# Shaping a minibinder against signal peptidase I

A helical tyrosine, offering both an aromatic face and a hydroxyl group, stands out at the site considered here on signal peptidase I from Bacillaceae. All structures and binding effects described below are computed predictions rather than experimental measurements.

Target sequence: MLFDKENIILFKKNIRNHGFIDWEFEGNSMFPLIQKGNICRFVYCEPFKLIKGDIVLYYSETGQLVAHRFFHTKLVKEQRHYLFKGDTNFSFDQPVTEEQIIGKLAFIKKVDKKVWMADLPMGLWGKTILLLPFTSIILGNYINLKNAFNTNFMDSYDGTEETSD

Starting binder, 79 residues: SALIIFILGLAFALEMIFNGASPKEVIDEMDVFFDFMEENFFGASSDDDDDDDDDDDDDDEDEVETAFARFLSYARNRQ

Modelled complex:
Amino acid sequence: MLFDKENIILFKKNIRNHGFIDWEFEGNSMFPLIQKGNICRFVYCEPFKLIKGDIVLYYSETGQLVAHRFFHTKLVKEQRHYLFKGDTNFSFDQPVTEEQIIGKLAFIKKVDKKVWMADLPMGLWGKTILLLPFTSIILGNYINLKNAFNTNFMDSYDGTEETSD
Amino acid sequence: SALIIFILGLAFALEMIFNGASPKEVIDEMDVFFDFMEENFFGASSDDDDDDDDDDDDDDEDEVETAFARFLSYARNRQ
Repeated sequence: MLFDKENIILFKKNIRNHGFIDWEFEGNSMFPLIQKGNICRFVYCEPFKLIKGDIVLYYSETGQLVAHRFFHTKLVKEQRHYLFKGDTNFSFDQPVTEEQIIGKLAFIKKVDKKVWMADLPMGLWGKTILLLPFTSIILGNYINLKNAFNTNFMDSYDGTEETSD
Repeated sequence: SALIIFILGLAFALEMIFNGASPKEVIDEMDVFFDFMEENFFGASSDDDDDDDDDDDDDDEDEVETAFARFLSYARNRQ
């Protein structure tokens, strides 16, 4: 508990002092929206103003920074908790307390462009993920399969050239 | 089994779309993907097989995963 509180305070201070925090994630939990090499910008948020579909940076009880999609609040032992899930996860994360919440995703810097969470297609994607949770299983299986084979295959062959058809 | 290949194709398309691929690029790469999977999934032989009659169990999933791995190799070499 004390370790989580200290880390959360440091990250929240970073947002307060600079207005934002940029972070690059290595995981696949928000595939395909967030992919390797994407830089995510998080800004201040008031947790009670979060709406379904917002992507939120929080500090997990296991000591990891997590960026997952907000679904709903619930009471656990009379304390408000926030439910999140990754886009490739079928199940919700362990409930998150207000103190663990660091910021809200404003945009993703991709190779060629910025993708703003406020844009309509992003809202539709968020609704699709939350309304059709089986989609998360499909996306998770796809990216995990691709990454497992892609990594193992490359150690044997390199320098392949493009061929035309 | 055809359903599994179609689902993989949709996920592949979404990956490209979120990476900024144009509609033409998505369509072209999906055509390559489906042609490859059809040829490599259904045939010990050539470029065509009936996907509905082979089987309907877990062996199908393993064969699709194997064909998908071959596609990843093919796509990398194709570049």

That tyrosine is the target's Y142. Binder helix 1 meets it with A11, F12 and E15, while helix 3 lies along the target's L145, K146 and F149. Each variant is built on, and compared with, the best design so far, called the template. Substitutions are always in the binder.

## 1. E65R and N77Q

In helix 3, E65 rests against the target's L145, while N77 has no lasting target contact. For predicted binding, the pair is inconsequential. R65 still meets L145 and Q77 stays free, suggesting that the contact at 65 depends on the side chain's carbon stem more than its charge.

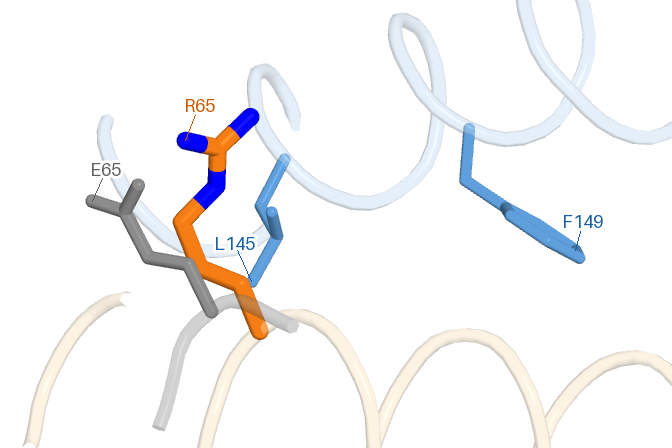
E65R beside target L145 and F149, with the old side chain gray, the new one orange and target residues blue. The close-ups each come from a single predicted structure, whose polar contacts are dashed; the text counts only contacts that most of the models share.

## 2. N19D

N19, in helix 1, hydrogen-bonds to the target's Q35. When modelled, N19D neither helps nor hurts binding. Aspartate only grazes Q35, so the original hydrogen bond probably contributes little by itself.

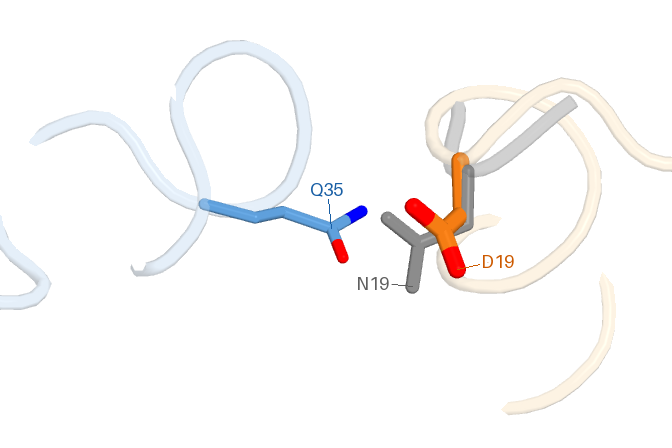
N19D beside target Q35.

## 3. F18W

F18, in helix 1, nestles among the target's P32, L33, M122 and W125 and makes a backbone hydrogen bond to its K110. The takeaway for F18W is that predicted binding deteriorates sharply. Tryptophan keeps the nonpolar neighbours but loses the hydrogen bond. Its larger ring system may sit awkwardly in a space that accommodates phenylalanine.

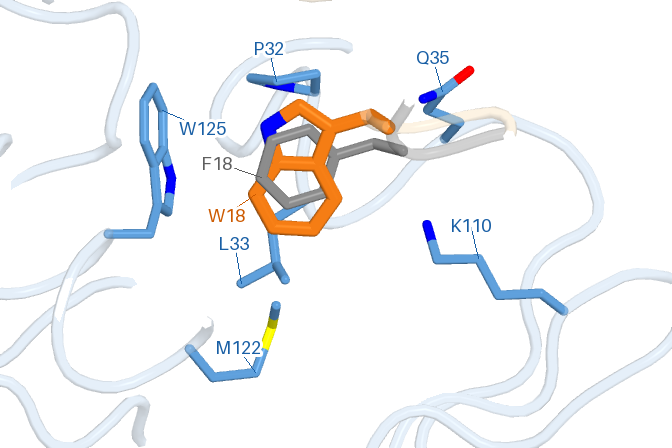
F18W among target P32, L33, Q35, K110, M122 and W125.

## 4. S73H

S73, in helix 3, makes no persistent contact with the target. For computed binding, S73H is of little consequence. Histidine finds no partner either, which probably explains the indifference.

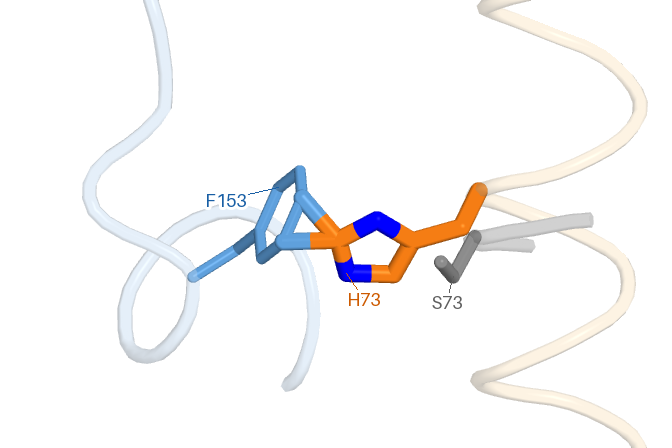
S73H with target F153.

## 5. N19Q

This substitution lengthens N19, the hydrogen-bond partner of the target's Q35, by one methylene. When modelled, N19Q helps binding, and the variant becomes the template. Glutamine keeps the hydrogen bond and also lies against Q35. Since losing that bond in N19D made little difference, the added close contact is the likelier source of the gain.

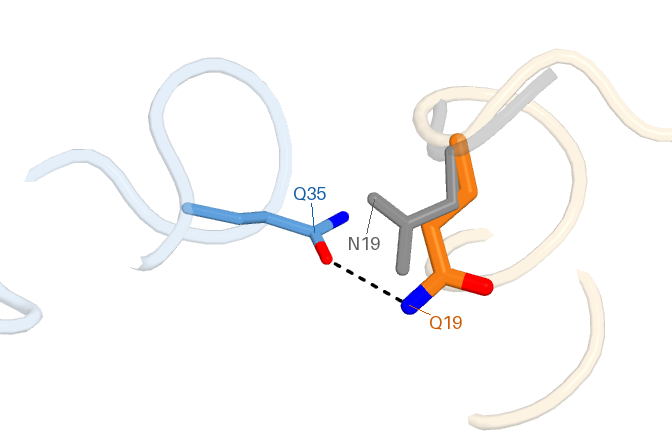
N19Q beside target Q35.

## 6. L8F

L8, in helix 1, only brushes the target's Y142 and L145. The result for L8F is that predicted binding deteriorates, so leucine stays. Phenylalanine engages both residues more fully, and the contacts therefore do not explain the loss. Crowding by the rigid ring is one possibility.

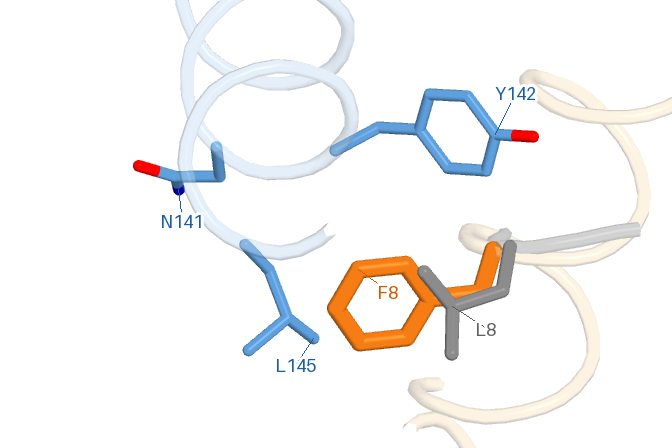
L8F with target N141, Y142 and L145.

## 7. A69F

A69, in helix 3, touches the target's F149 with its small side chain. For predicted binding, A69F is beneficial, and it joins N19Q in the template. The new ring reaches L145 as well as F149, and the binder's S73 now meets F149 too. Phenylalanine probably covers nonpolar surface that alanine leaves exposed.

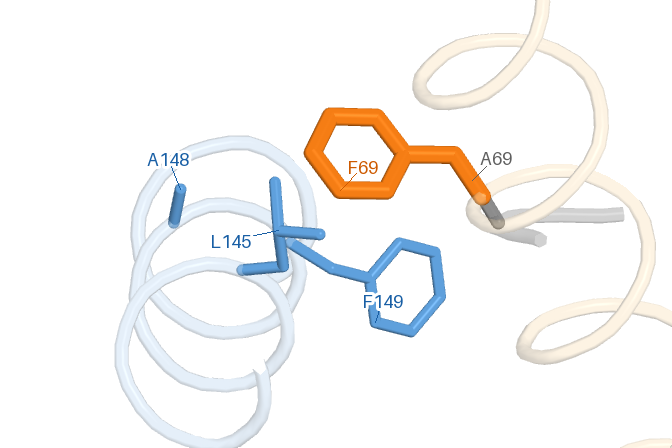
A69F with target L145, A148 and F149.

## 8. G20D

G20, in the loop after helix 1, makes glancing contact with the target's K113. When modelled, G20D hurts binding severely and is discarded. Aspartate gains no stable partner, the binder shifts on the target, and its E15 no longer rests against Y142. Glycine may permit a backbone turn that aspartate makes costly.

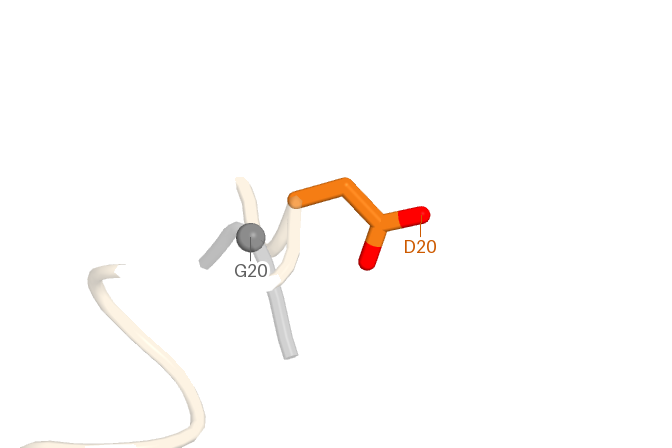
G20D, with the old binder laid onto the new pose and no target residue near enough to draw.

## 9. F68V

F68, in helix 3, lies across the target's Y142, L145 and K146. The takeaway for F68V is that predicted binding holds steady, and the template is unchanged. Valine scarcely reaches L145, and binder residues E65 and F69 lose L145 while S73 loses F149. In exchange, the binder's L8 and F71 meet Y142 and its L72 meets L145, apparently compensating.

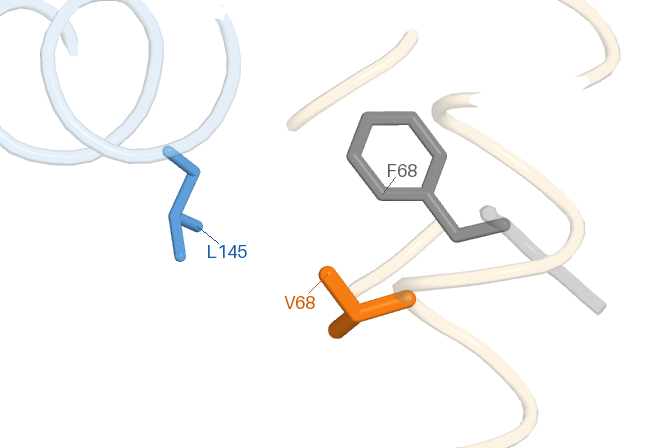
F68V beside target L145, with the old binder laid onto the new pose.

## 10. F12L and R76I

F12, in helix 1, contacts the target's Y142, while R76, in helix 3, hydrogen-bonds to its N150 and leans on its F153. For computed binding, the pair is inconsequential. L12 retains Y142, and I76 trades the arginine's partners for the target's F149. Both substitutions may be harmless, or their effects may cancel.

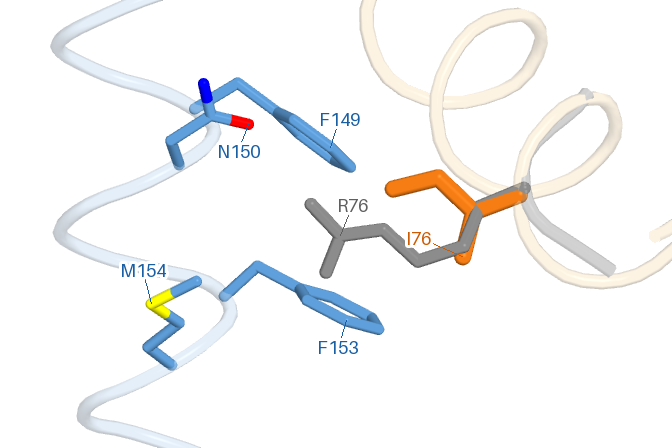
R76I with target F149, N150, F153 and M154.

## 11. F68L

Leucine now replaces the F68 ring that spans the target's Y142, L145 and K146. When modelled, F68L neither helps nor hurts binding, and F68 stays. Leucine only skims L145, and the surrounding contacts rearrange just as with valine. The interface seems able to settle around a smaller nonpolar residue here.

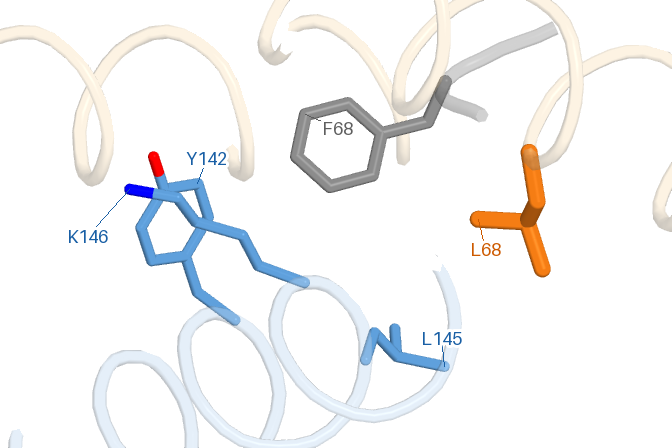
F68L with target Y142, L145 and K146.

## 12. I7S and F12Y

In helix 1, I7 touches the target's I138 and F12 its Y142. The result for the pair is that predicted binding improves, and both enter the template. S7 and Y12 keep the same partners, while the binder's L8 gains Y142 and its F68 loses K146. Helix 1 may seat more comfortably, but neither substitution can be credited separately.

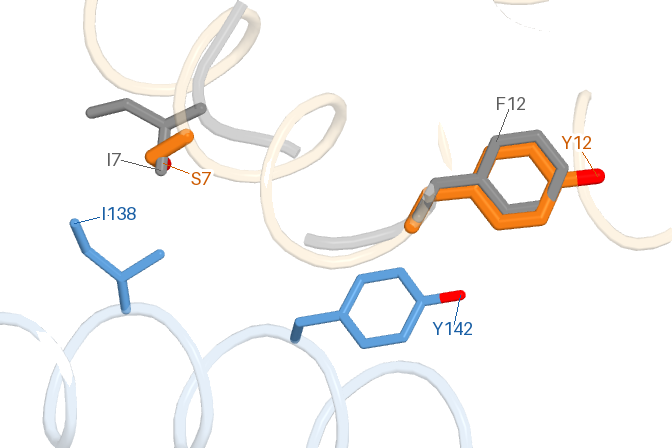
I7S and F12Y with target I138 and Y142.

## 13. L14P and F68L

L14, in helix 1, rests on the target's W125, and F68 on its Y142 and L145. For predicted binding, the pair is very harmful, and the template stands. The binder adopts a different pose, with P14 against the target's I138 and L68 out of steady contact. Proline, which lacks the amide hydrogen a helix needs, is the likelier cause, since F68L alone is tolerated in the previous template.

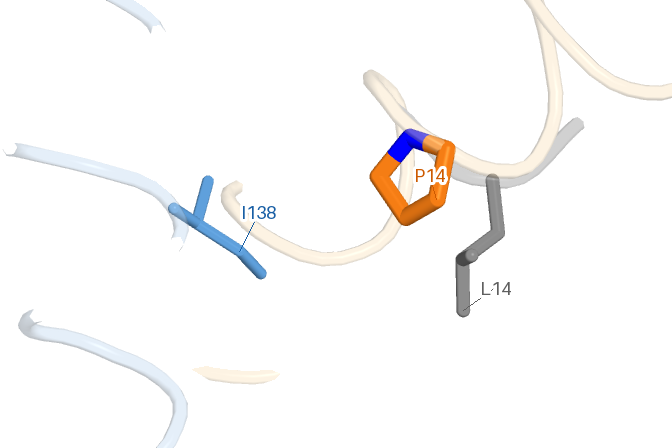
L14P beside target I138, with the old binder laid onto the new pose.

## 14. A2L and F6A

Neither A2 nor F6, both in helix 1, stays in contact with the target. When modelled, the pair leaves binding about the same and is not retained. L2 and A6 are equally unengaged, presumably because both positions lie outside the interface.

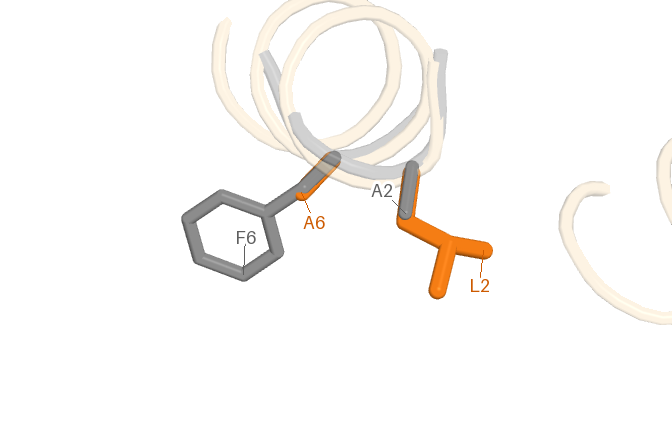
A2L and F6A, with no target residue near enough to draw.

## 15. I4L

I4, in helix 1, has no regular partner on the target. The takeaway for I4L is that predicted binding holds steady, so isoleucine remains. Leucine just reaches the target's N141, probably too lightly to matter.

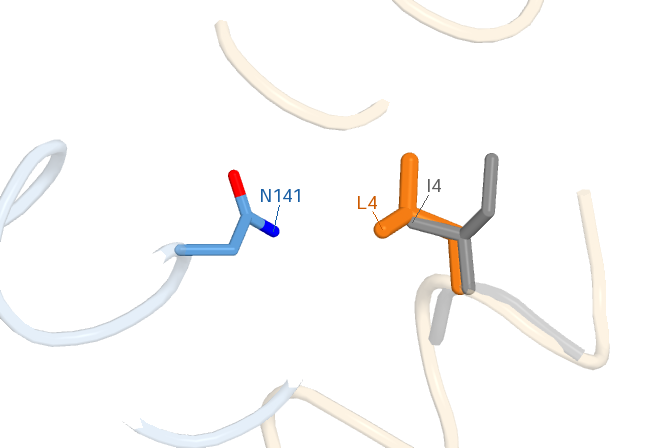
I4L beside target N141.

## The resulting design

The best design carries N19Q, A69F, I7S and F12Y. It is predicted to bind far better than the starting design, and its interface is modelled with confidence.

Final sequence: SALIIFSLGLAYALEMIFQGASPKEVIDEMDVFFDFMEENFFGASSDDDDDDDDDDDDDDEDEVETAFFRFLSYARNRQ

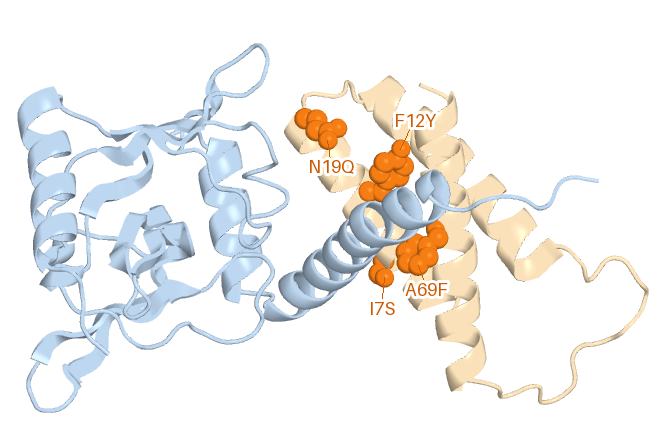
The final complex, with the target pale blue, the binder pale orange and side chains that differ from the start as orange spheres.

## What the target asks of a binder

The predictions favor surrounding the target's Y142 with the binder's L8, A11, Y12 and F68. Binder E15 adds hydrogen bonds to Y142 and Q35 and a salt bridge to K146, although it and A11 are never varied. Further along helix 1, the favored design sets leucine 14 against the target's W125, phenylalanine 18 among its P32, L33, M122 and W125, and a long neutral amide, glutamine 19, against its Q35. Serine 7 and tyrosine 12 are favored as a pair.

On helix 3, the predictions favor an aromatic residue at 69 to cover the target's L145 and F149, with binder L72 alongside, while position 68 accepts smaller nonpolar side chains. They disfavor enlarging 8 to phenylalanine or 18 to tryptophan, replacing loop glycine 20 with aspartate and, most likely, putting proline at 14. Substitutions that scarcely reach the target bring no expected gain.